The target is a bacterial protein containing a DUF5678 domain, and the sequence used here may be just one domain of it. Its binding site takes in a helical face, neighboring strands and loops, and the N-terminal tail. The binder is a nanobody, with residues numbered sequentially along each chain rather than by an antibody scheme. Every structure and binding outcome below is computed, and none has been measured.

Target sequence: MLKRGTPEFERYWEDQEWALDHYTELMAQYLDQWVAVVNKQVVAAGEGIKEARRVAKEKTGEEHIPVIFLEGSFRVY

Starting nanobody: QVQLQESGGGLVQAGGSLRLSCAASGRPLSRFAMGWFRQAPGKEREFVAAIIVRDGSTKYVDSVKGRFTISRDNSKNTVYLEMNSLKPEDTAVYYCGAMVPYDDDLPNEDFYKYWGQGTQVTVSS

Backbone model:
């Protein structure tokens, strides 16, 4: 379980902040995709949040991986 | 950095309604999941409701289903909690929190990095 004050928790939040700080750059590469971030790198991307996280877990072995959607200028829903 | 500000709390009679607001600044809420949590005196903070802002999908604790509605207004960078049929046991300080979406664990407060200072809701019998 993810707990405050552990190295795993700190990396999760650092990766989350990295993705948000680099949103525009990531959007240019991964428009309208979910991207999973580990160690400040995109390790998986796709059209579904669960699939992106699953692939990222398989690739890295990490339990808790932030996944962010790179939103374009228009939403269809 | 995201700053969150709750508003809309107050005193209301049982059976009444309130709408809480969580206004955000710093980053667009569309990049987050937003959650409402509450803490009654002497109790642990508990999950109430959450929304993945981008797609509008929601989750509620069972005790509020059918009575509370979480919603968003992206033009105002704000999330709302509409509370109806309020009961004395709903009395608590209500907090909003934000996290990058982690859809398997929306009720887990440890994934929420940004928090507001809380707004008091008191439901009189």
């Amino acid at each position: 379980m993810l707990k405050r004050g552990t190295p795993e928790f700190e990396r999760y939040w650092e990766d989350q902040e990295w993705a948000l700080d680099h949103y525009t750059e990531l959007m240019a590469q991964y428009l309208d995709q979910w991207v999973a971030v580990v160690n400040k790198q995109v390790v998986a991307a796709g059209e579904g949040i669960k699939e992106a996280r699953r692939v990222a877990k398989e690739k890295t072995g990490e339990e808790h991986i932030p996944v962010i959607f790179l939103e374009g200028s228009f939403r269809v829903y | 950095q995201v700053q969150l500000q709750e508003s809309g709390g107050g005193l209301v009679q049982a059976g009444g309604s309130l709408r809480l607001s969580c206004a955000a600044s710093g980053r667009p809420l569309s990049r987050f999941a937003m959650g409402w949590f509450r803490q009654a005196p002497g109790k642990e903070r508990e999950f109430v409701a959450a929304i993945i802002v981008r797609d509008g999908s929601t989750k509620y604790v069972d005790s509020v289903k059918g009575r509370f509605t979480i919603s968003r207004d992206n033009s105002k960078n704000t999330v709302y909690l509409e509370m109806n049929s309020l009961k004395p046991e709903d009395t608590a300080v209500y907090y909003c929190g934000a996290m990058v979406p982690y859809d398997d664990d929306l009720p887990n407060e440890d994934f929420y990095k940004y928090w507001g200072q809380g707004t008091q809701v008191t439901v009189s019998s």

At the outset, the nanobody's CDR1 lies against target Leu20, Tyr23 and Glu71, and its CDR2 against Phe69. The long CDR3 reaches the target helix bearing Tyr12, Trp13, Gln16 and Glu17, along with Trp34, Arg53, His64 and the tail. Each variant is compared with the parent sequence, meaning the best design so far. Substitutions are always in the nanobody.

The first variant, Phe32Ile, replaces a CDR1 ring that rests on target Leu20. It is expected to reduce affinity, and no reliable binding mode emerges. Isoleucine is also hydrophobic, so the ring's reach or flat shape may matter, either against the leucine or in supporting the nanobody's own loops.

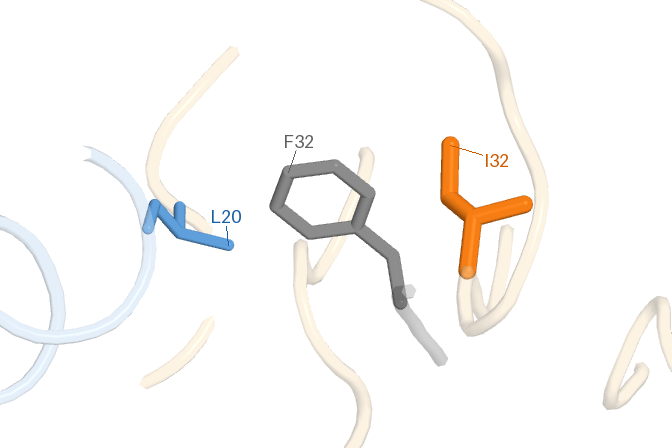
Phe32Ile beside target Leu20, with the old side chain in gray, the new one in orange and target residues in blue. Only one of the repeated predictions is pictured each time, with dashes for its possible hydrogen bonds; a bond that most other predictions lack is treated as absent in the text.

Arg31Tyr changes the neighboring residue, which lies against target Tyr23. Predicted affinity stays about the same. The tyrosine keeps that contact and also reaches target Leu20, but the added packing brings no evident benefit, and the positive charge seems dispensable. The parent sequence is retained.

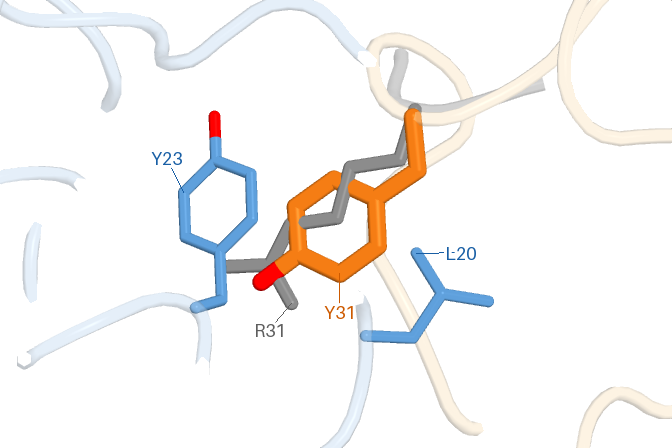
Arg31Tyr with target Leu20 and Tyr23.

In CDR3, Tyr102Asn replaces a ring that packs against target Tyr12, Arg53 and His64 and hydrogen-bonds to the histidine. This substitution is expected to enhance affinity greatly, and the variant becomes the parent sequence. The asparagine still touches Tyr12 and now hydrogen-bonds to Arg53. Nearby, nanobody Val100 gains backbone hydrogen bonds to target Tyr12 and Gln16 and packs on Pro66, although nanobody Tyr114 loses its bond to Glu17. A compact amide probably lets the loop settle more closely than the bulky ring allows, while offering the arginine a hydrogen-bond acceptor.

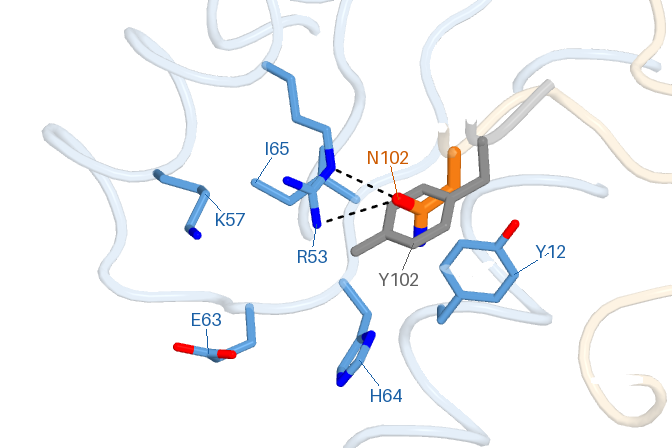
Tyr102Asn among target Tyr12, Arg53, His64 and Ile65.

Val100Thr alters the CDR3 residue that makes those backbone bonds and packs against target Gln16, Leu20 and Pro66. A reduction in affinity is expected. The new hydroxyl bonds to Gln16, but the Tyr12 bond and Pro66 contact disappear, as does a main-chain hydrogen bond between nanobody Pro101 and target Val67. Threonine is nearly the shape of valine, yet in this setting its polarity seems to cost the loop more than it returns.

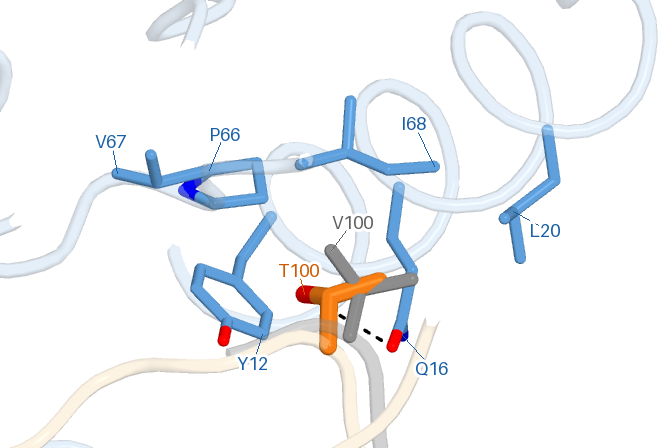
Val100Thr with target Tyr12, Gln16, Leu20 and Pro66.

The next variant combines Pro28Thr in CDR1 with Asp105Asn and Asp110Asn in CDR3. In the parent sequence, Pro28 touches target Tyr77, Asp105 hydrogen-bonds to His64, and Asp110 packs on Arg4 and Phe9, with a backbone bond to the arginine. Affinity is expected to fall sharply. The nanobody shifts on the target, Thr28 and Asn105 find no lasting partners, and Asn110 keeps only Phe9. Losing the proline's rigidity or the His64 bond could loosen the fit, but the effects cannot be separated.

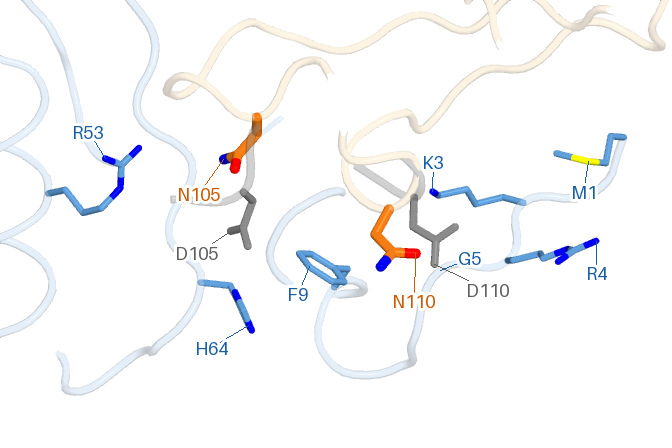
Asp110Asn and Asp105Asn near target Arg4, Phe9 and His64.

Arg31Ala, Asp110Asn and Lys113Leu together remove charges from CDR1 and CDR3. Arg31 lies on target Tyr23 and Asp110 on Arg4 and Phe9, while Lys113 stretches across Trp13, Gln16 and Leu20 and forms a salt bridge with Glu17. The combination is expected to enhance affinity and is carried forward as the parent sequence. Ala31 touches target Ile68, Asn110 still packs on Arg4 and Phe9, and Leu113 sits on Trp13 and Gln16. Nanobody Arg27 and Phe111 gain hydrogen bonds to target Leu20 and Gln16, respectively. Leucine may suit the tryptophan's nonpolar face well enough to offset the lost salt bridge, although no one substitution can be credited.

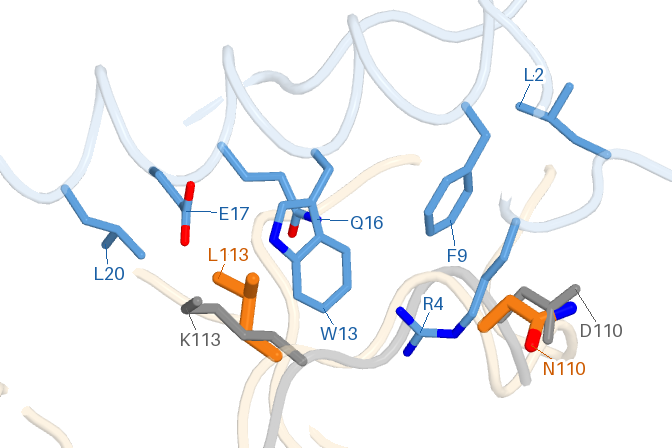
Asp110Asn and Lys113Leu with target Arg4, Phe9, Trp13, Gln16 and Glu17.

Val100Thr is then made in this new parent sequence, where the valine packs on target Ile68 as well as Gln16, Leu20 and Pro66. Here it is expected to reduce affinity substantially. The hydroxyl again bonds to Gln16, and again the links to Tyr12, Pro66 and Val67 are lost. Nanobody Asn108 also releases the backbone of target Leu2, suggesting that without other changes the disturbance spreads along CDR3.

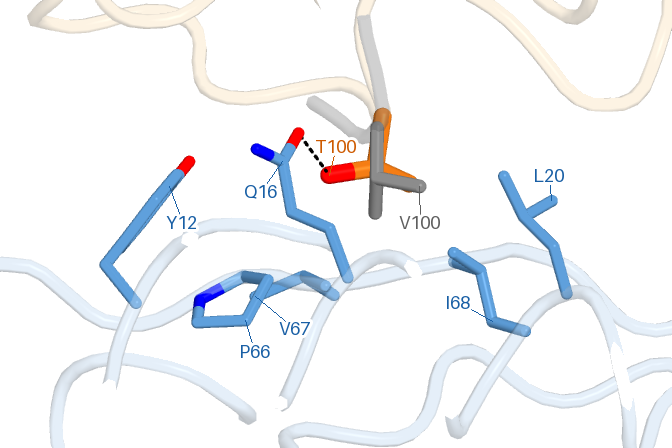
Val100Thr with target Gln16, Leu20, Pro66 and Ile68.

Another variant joins Ser30Leu in CDR1 to Leu113Tyr and Tyr114Asn in CDR3. Ser30 hydrogen-bonds to target Glu71, Leu113 rests on Trp13 and Gln16, and Tyr114 only grazes Leu20. A large loss of affinity is expected, and the complex cannot be modelled with confidence. Leucine has no way to hydrogen-bond with the glutamate, and tyrosine at 113 may crowd the helix, but both explanations are conjecture.

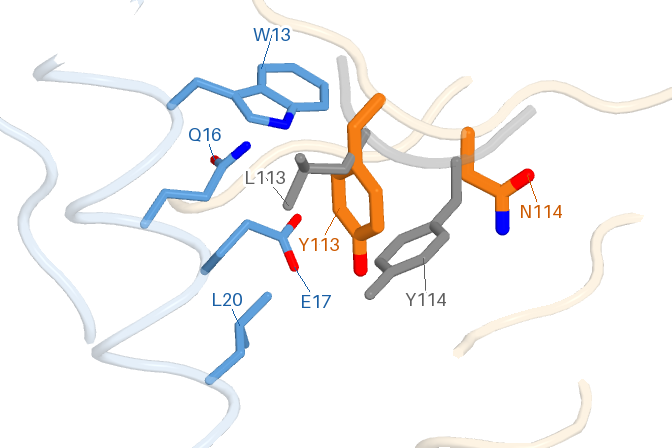
Leu113Tyr and Tyr114Asn beside target Trp13, Gln16, Glu17 and Leu20.

Pro28Thr, Ala31Ile and Leu113Phe replace residues that pack on target Phe74, on Ile68, and on Trp13 and Gln16, respectively. This set is expected to reduce affinity markedly. Phe113 spreads onto target Phe9 and Tyr12, Ile31 turns to Tyr23, and Thr28 has no stable contact. The whole nanobody moves, and its Arg54 loses both target Trp34 and a salt bridge to Glu71. Broader packing at one position apparently does not make up for displacement elsewhere.

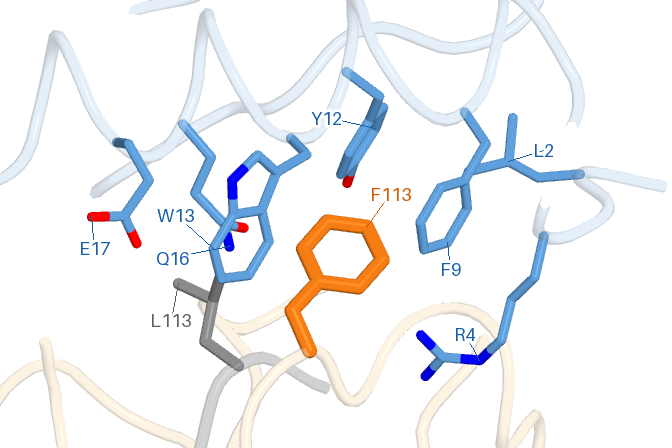
Leu113Phe with target Phe9, Tyr12, Trp13 and Gln16.

Ala31Ile, Asp55Gly and Pro101Asp span all three CDRs. Ala31 touches target Ile68, Asp55 brushes Trp34 and Ile49, and Pro101 packs on Trp34 while bonding to the Val67 main chain. Predicted affinity drops steeply. Ile31 again meets target Tyr23, Gly55 makes no persistent contact, and Asp101 lies against Ile49, with the proline's interactions gone. Replacing a rigid nonpolar ring with a carboxylate in hydrophobic surroundings is a plausible cause, though it is not tested alone.

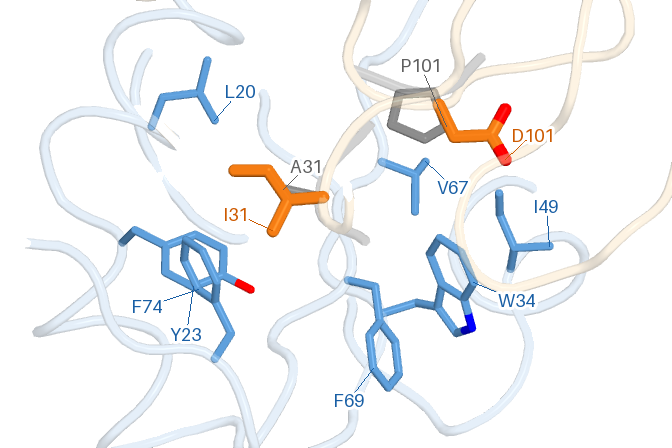
Pro101Asp and Ala31Ile with target Tyr23, Trp34, Ile49 and Val67.

In the variant carrying Phe32Trp, Asn102Ser and Tyr114Gly, the outgoing Phe32 packs on target Leu20, Asn102 engages Tyr12 and Arg53, and Tyr114 has little contact. The trio is expected to reduce affinity severely, leaving no dependable pose to inspect. Serine may be too short to reach the arginine, and tryptophan too large for the phenylalanine's place.

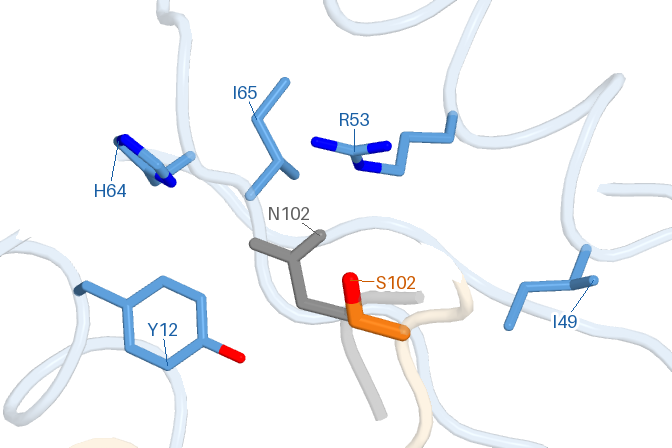
Asn102Ser near target Tyr12, Arg53 and His64.

Ile52Tyr, Pro101Leu and Phe111Trp each enlarge a side chain. Ile52, in CDR2, skims target Trp34 and Ile49, Pro101 meets Trp34 and Val67, and Phe111 nestles among Leu2, Phe9, Tyr12 and His64. Much lower affinity is expected, and the prediction settles on no convincing arrangement. The added bulk may overfill the interface, or CDR3 may lose its shape without the proline.

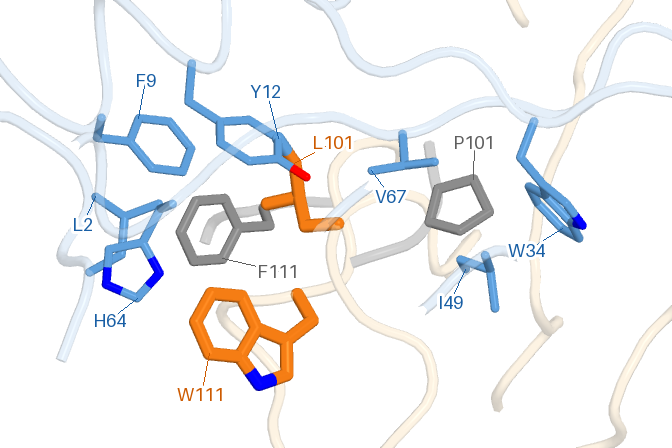
Phe111Trp and Pro101Leu with target Leu2, Phe9, Tyr12 and Trp34.

Arg54Trp, Asn108Trp and Asn110Trp put indole rings at polar positions. Arg54 lies across target Trp34 and Phe69 and pairs with Glu71. In CDR3, Asn108 touches target Met1 and bonds to the Leu2 backbone, while Asn110 packs on Arg4 and Phe9. The variant is expected to reduce affinity greatly and yields no trustworthy complex. Tryptophan cannot supply the salt bridge, and it may fit poorly along the target's tail.

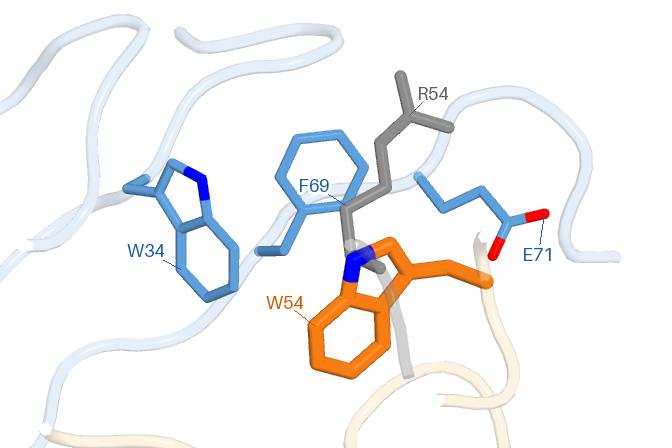
Arg54Trp with target Trp34, Phe69 and Glu71.

Arg27Asn, Arg54Leu and Asn110Tyr come next. Arg27, in CDR1, packs on target Leu20 and bonds to its backbone, while Arg54 and Asn110 have the contacts just described. The expected result is a large reduction in affinity, with the nanobody's placement uncertain. An arginine offers both a long stem for packing and a charged, hydrogen-bonding tip, a pairing that neither asparagine nor leucine reproduces. The tyrosine could also contribute.

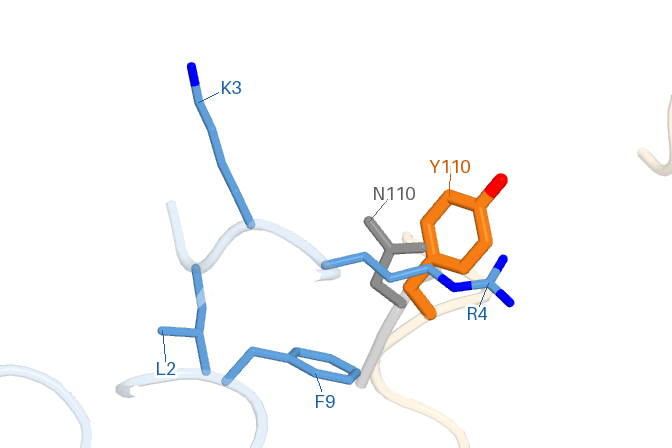
Asn110Tyr beside target Leu2, Lys3, Arg4 and Phe9.

Val100Leu lengthens the side chain that sits among target Gln16, Leu20, Pro66 and Ile68. It is expected to reduce affinity. Leucine keeps all of this packing, but its backbone no longer bonds to target Tyr12, and nanobody Asn102 loses touch with the same ring. Size therefore seems to matter here, with the larger residue perhaps nudging the loop away.

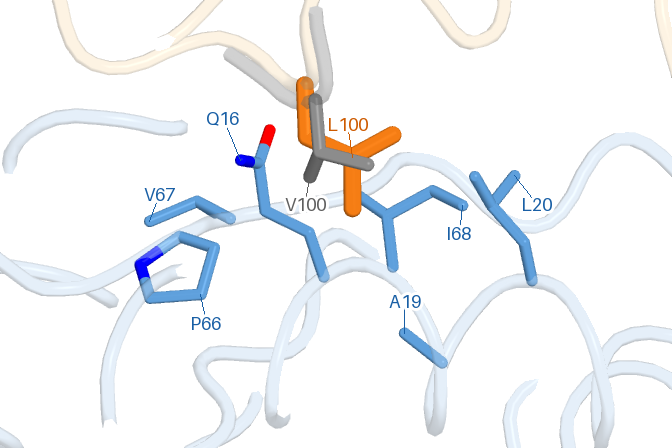
Val100Leu among target Gln16, Leu20, Pro66 and Ile68.

Asn108Asp exchanges an amide for a carboxylate where the nanobody touches target Met1 and hydrogen-bonds to the Leu2 backbone. Affinity is expected to decline. The aspartate makes only glancing contact with either residue, and nanobody Asn110 comes off target Arg4. Aspartate's side chain cannot donate a hydrogen bond, which may explain the looser hold on the tail. The accompanying loss of the distant salt bridge between nanobody Arg54 and target Glu71 has no obvious local cause.

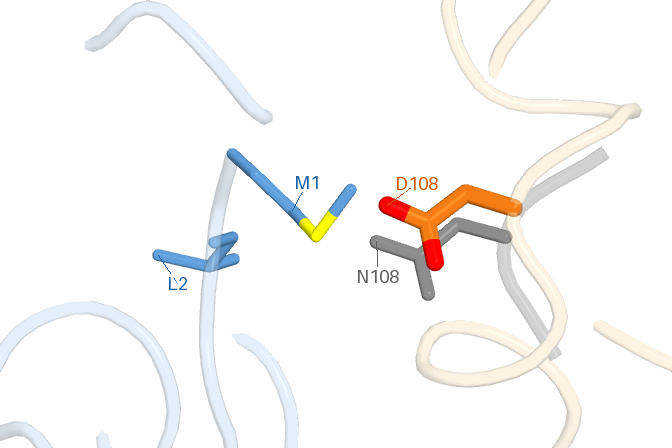
Asn108Asp next to target Met1 and Leu2.

Ala31Glu, Asn102Trp and Tyr114Asn alter the residues that touch target Ile68, engage Tyr12 and Arg53, and graze Leu20, respectively. They are expected to reduce affinity strongly, and no credible pose is found. A large ring at 102 may restore the crowding inferred for tyrosine, though the new charge at 31 or the loss of Tyr114 could matter too.

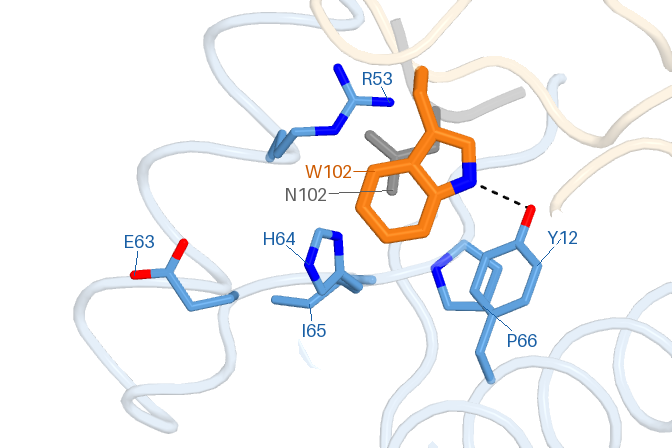
Asn102Trp with target Tyr12, Arg53, His64 and Ile65.

Ser30Lys, Val100Thr and Phe111Ile change the serine bonded to target Glu71, the valine packed on Gln16, Leu20, Pro66 and Ile68, and the ring held among Leu2, Phe9, Tyr12 and His64. Together they are expected to enhance affinity, and all are kept. Lys30 forms a salt bridge with target Glu71 and packs on Phe74. Thr100 bonds to Gln16 through both side chain and backbone, while Ile111 gives up only His64. Nanobody Pro101 again loses its bond to target Val67, but now it packs on Ile68, and Asn102 gains contact with Val67 and a bond to the Ile65 backbone. Because threonine alone is unfavorable, its partners probably either outweigh its cost or let the loop reseat around it.

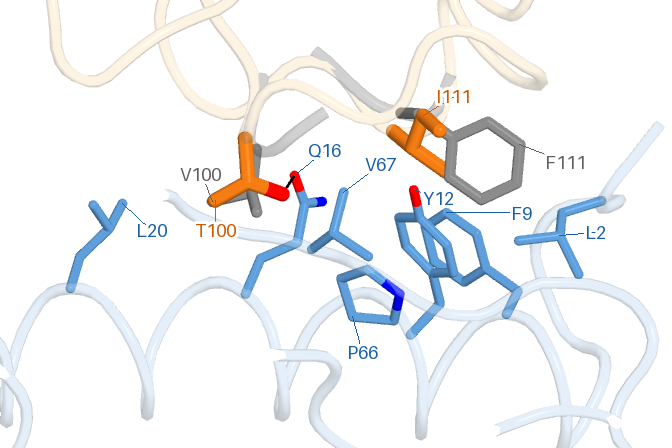
Val100Thr and Phe111Ile with target Leu2, Phe9, Tyr12, Gln16 and Leu20.

This variant is the best of the series. It carries Ser30Lys, Arg31Ala, Val100Thr, Tyr102Asn, Asp110Asn, Phe111Ile and Lys113Leu, has a confidently modelled interface, and is expected to bind far more tightly than the starting nanobody.

Final nanobody: QVQLQESGGGLVQAGGSLRLSCAASGRPLKAFAMGWFRQAPGKEREFVAAIIVRDGSTKYVDSVKGRFTISRDNSKNTVYLEMNSLKPEDTAVYYCGAMTPNDDDLPNENIYLYWGQGTQVTVSS

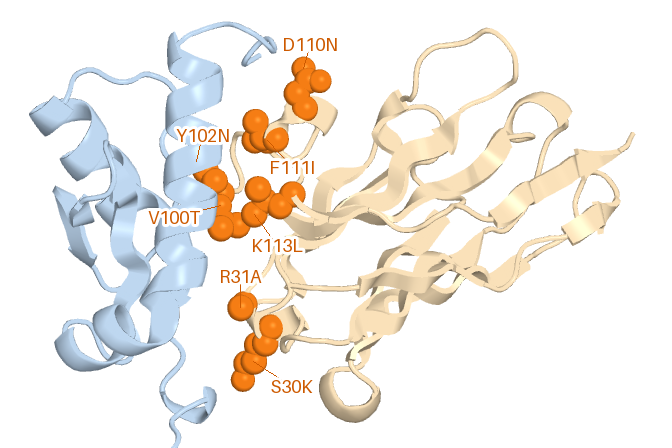
The final complex, with the target in pale blue, the nanobody in pale orange and side chains that differ from the start as orange spheres.

For this target, the predictions favor a close-fitting CDR3 with modest side chains. The clearest preference is for asparagine over tyrosine at nanobody position 102, facing target Arg53. Position 100 suits valine, with threonine succeeding only alongside Lys30 and Ile111. Pro101 covers target Trp34, and nanobody Asp103 and Asp104 pair with Arg53, while Asp105 bonds to Tyr12 and His64. The amides of nanobody Asn108 and Asn110 suit the target's tail, and Ile111 and Leu113 give nonpolar cover to the helix bearing Phe9, Tyr12 and Trp13. In the other loops, the favored design keeps Pro28 against target Phe74, sets Arg27 and Phe32 on Leu20, and offers Glu71 the positive charges of Lys30 and Arg54.

The predictions disfavor isoleucine at 32, leucine at 100 and aspartate at 108. On the less certain evidence of combined substitutions, they also argue against replacing Pro28, Pro101 or Arg54, and against adding bulky aromatic rings to CDR3.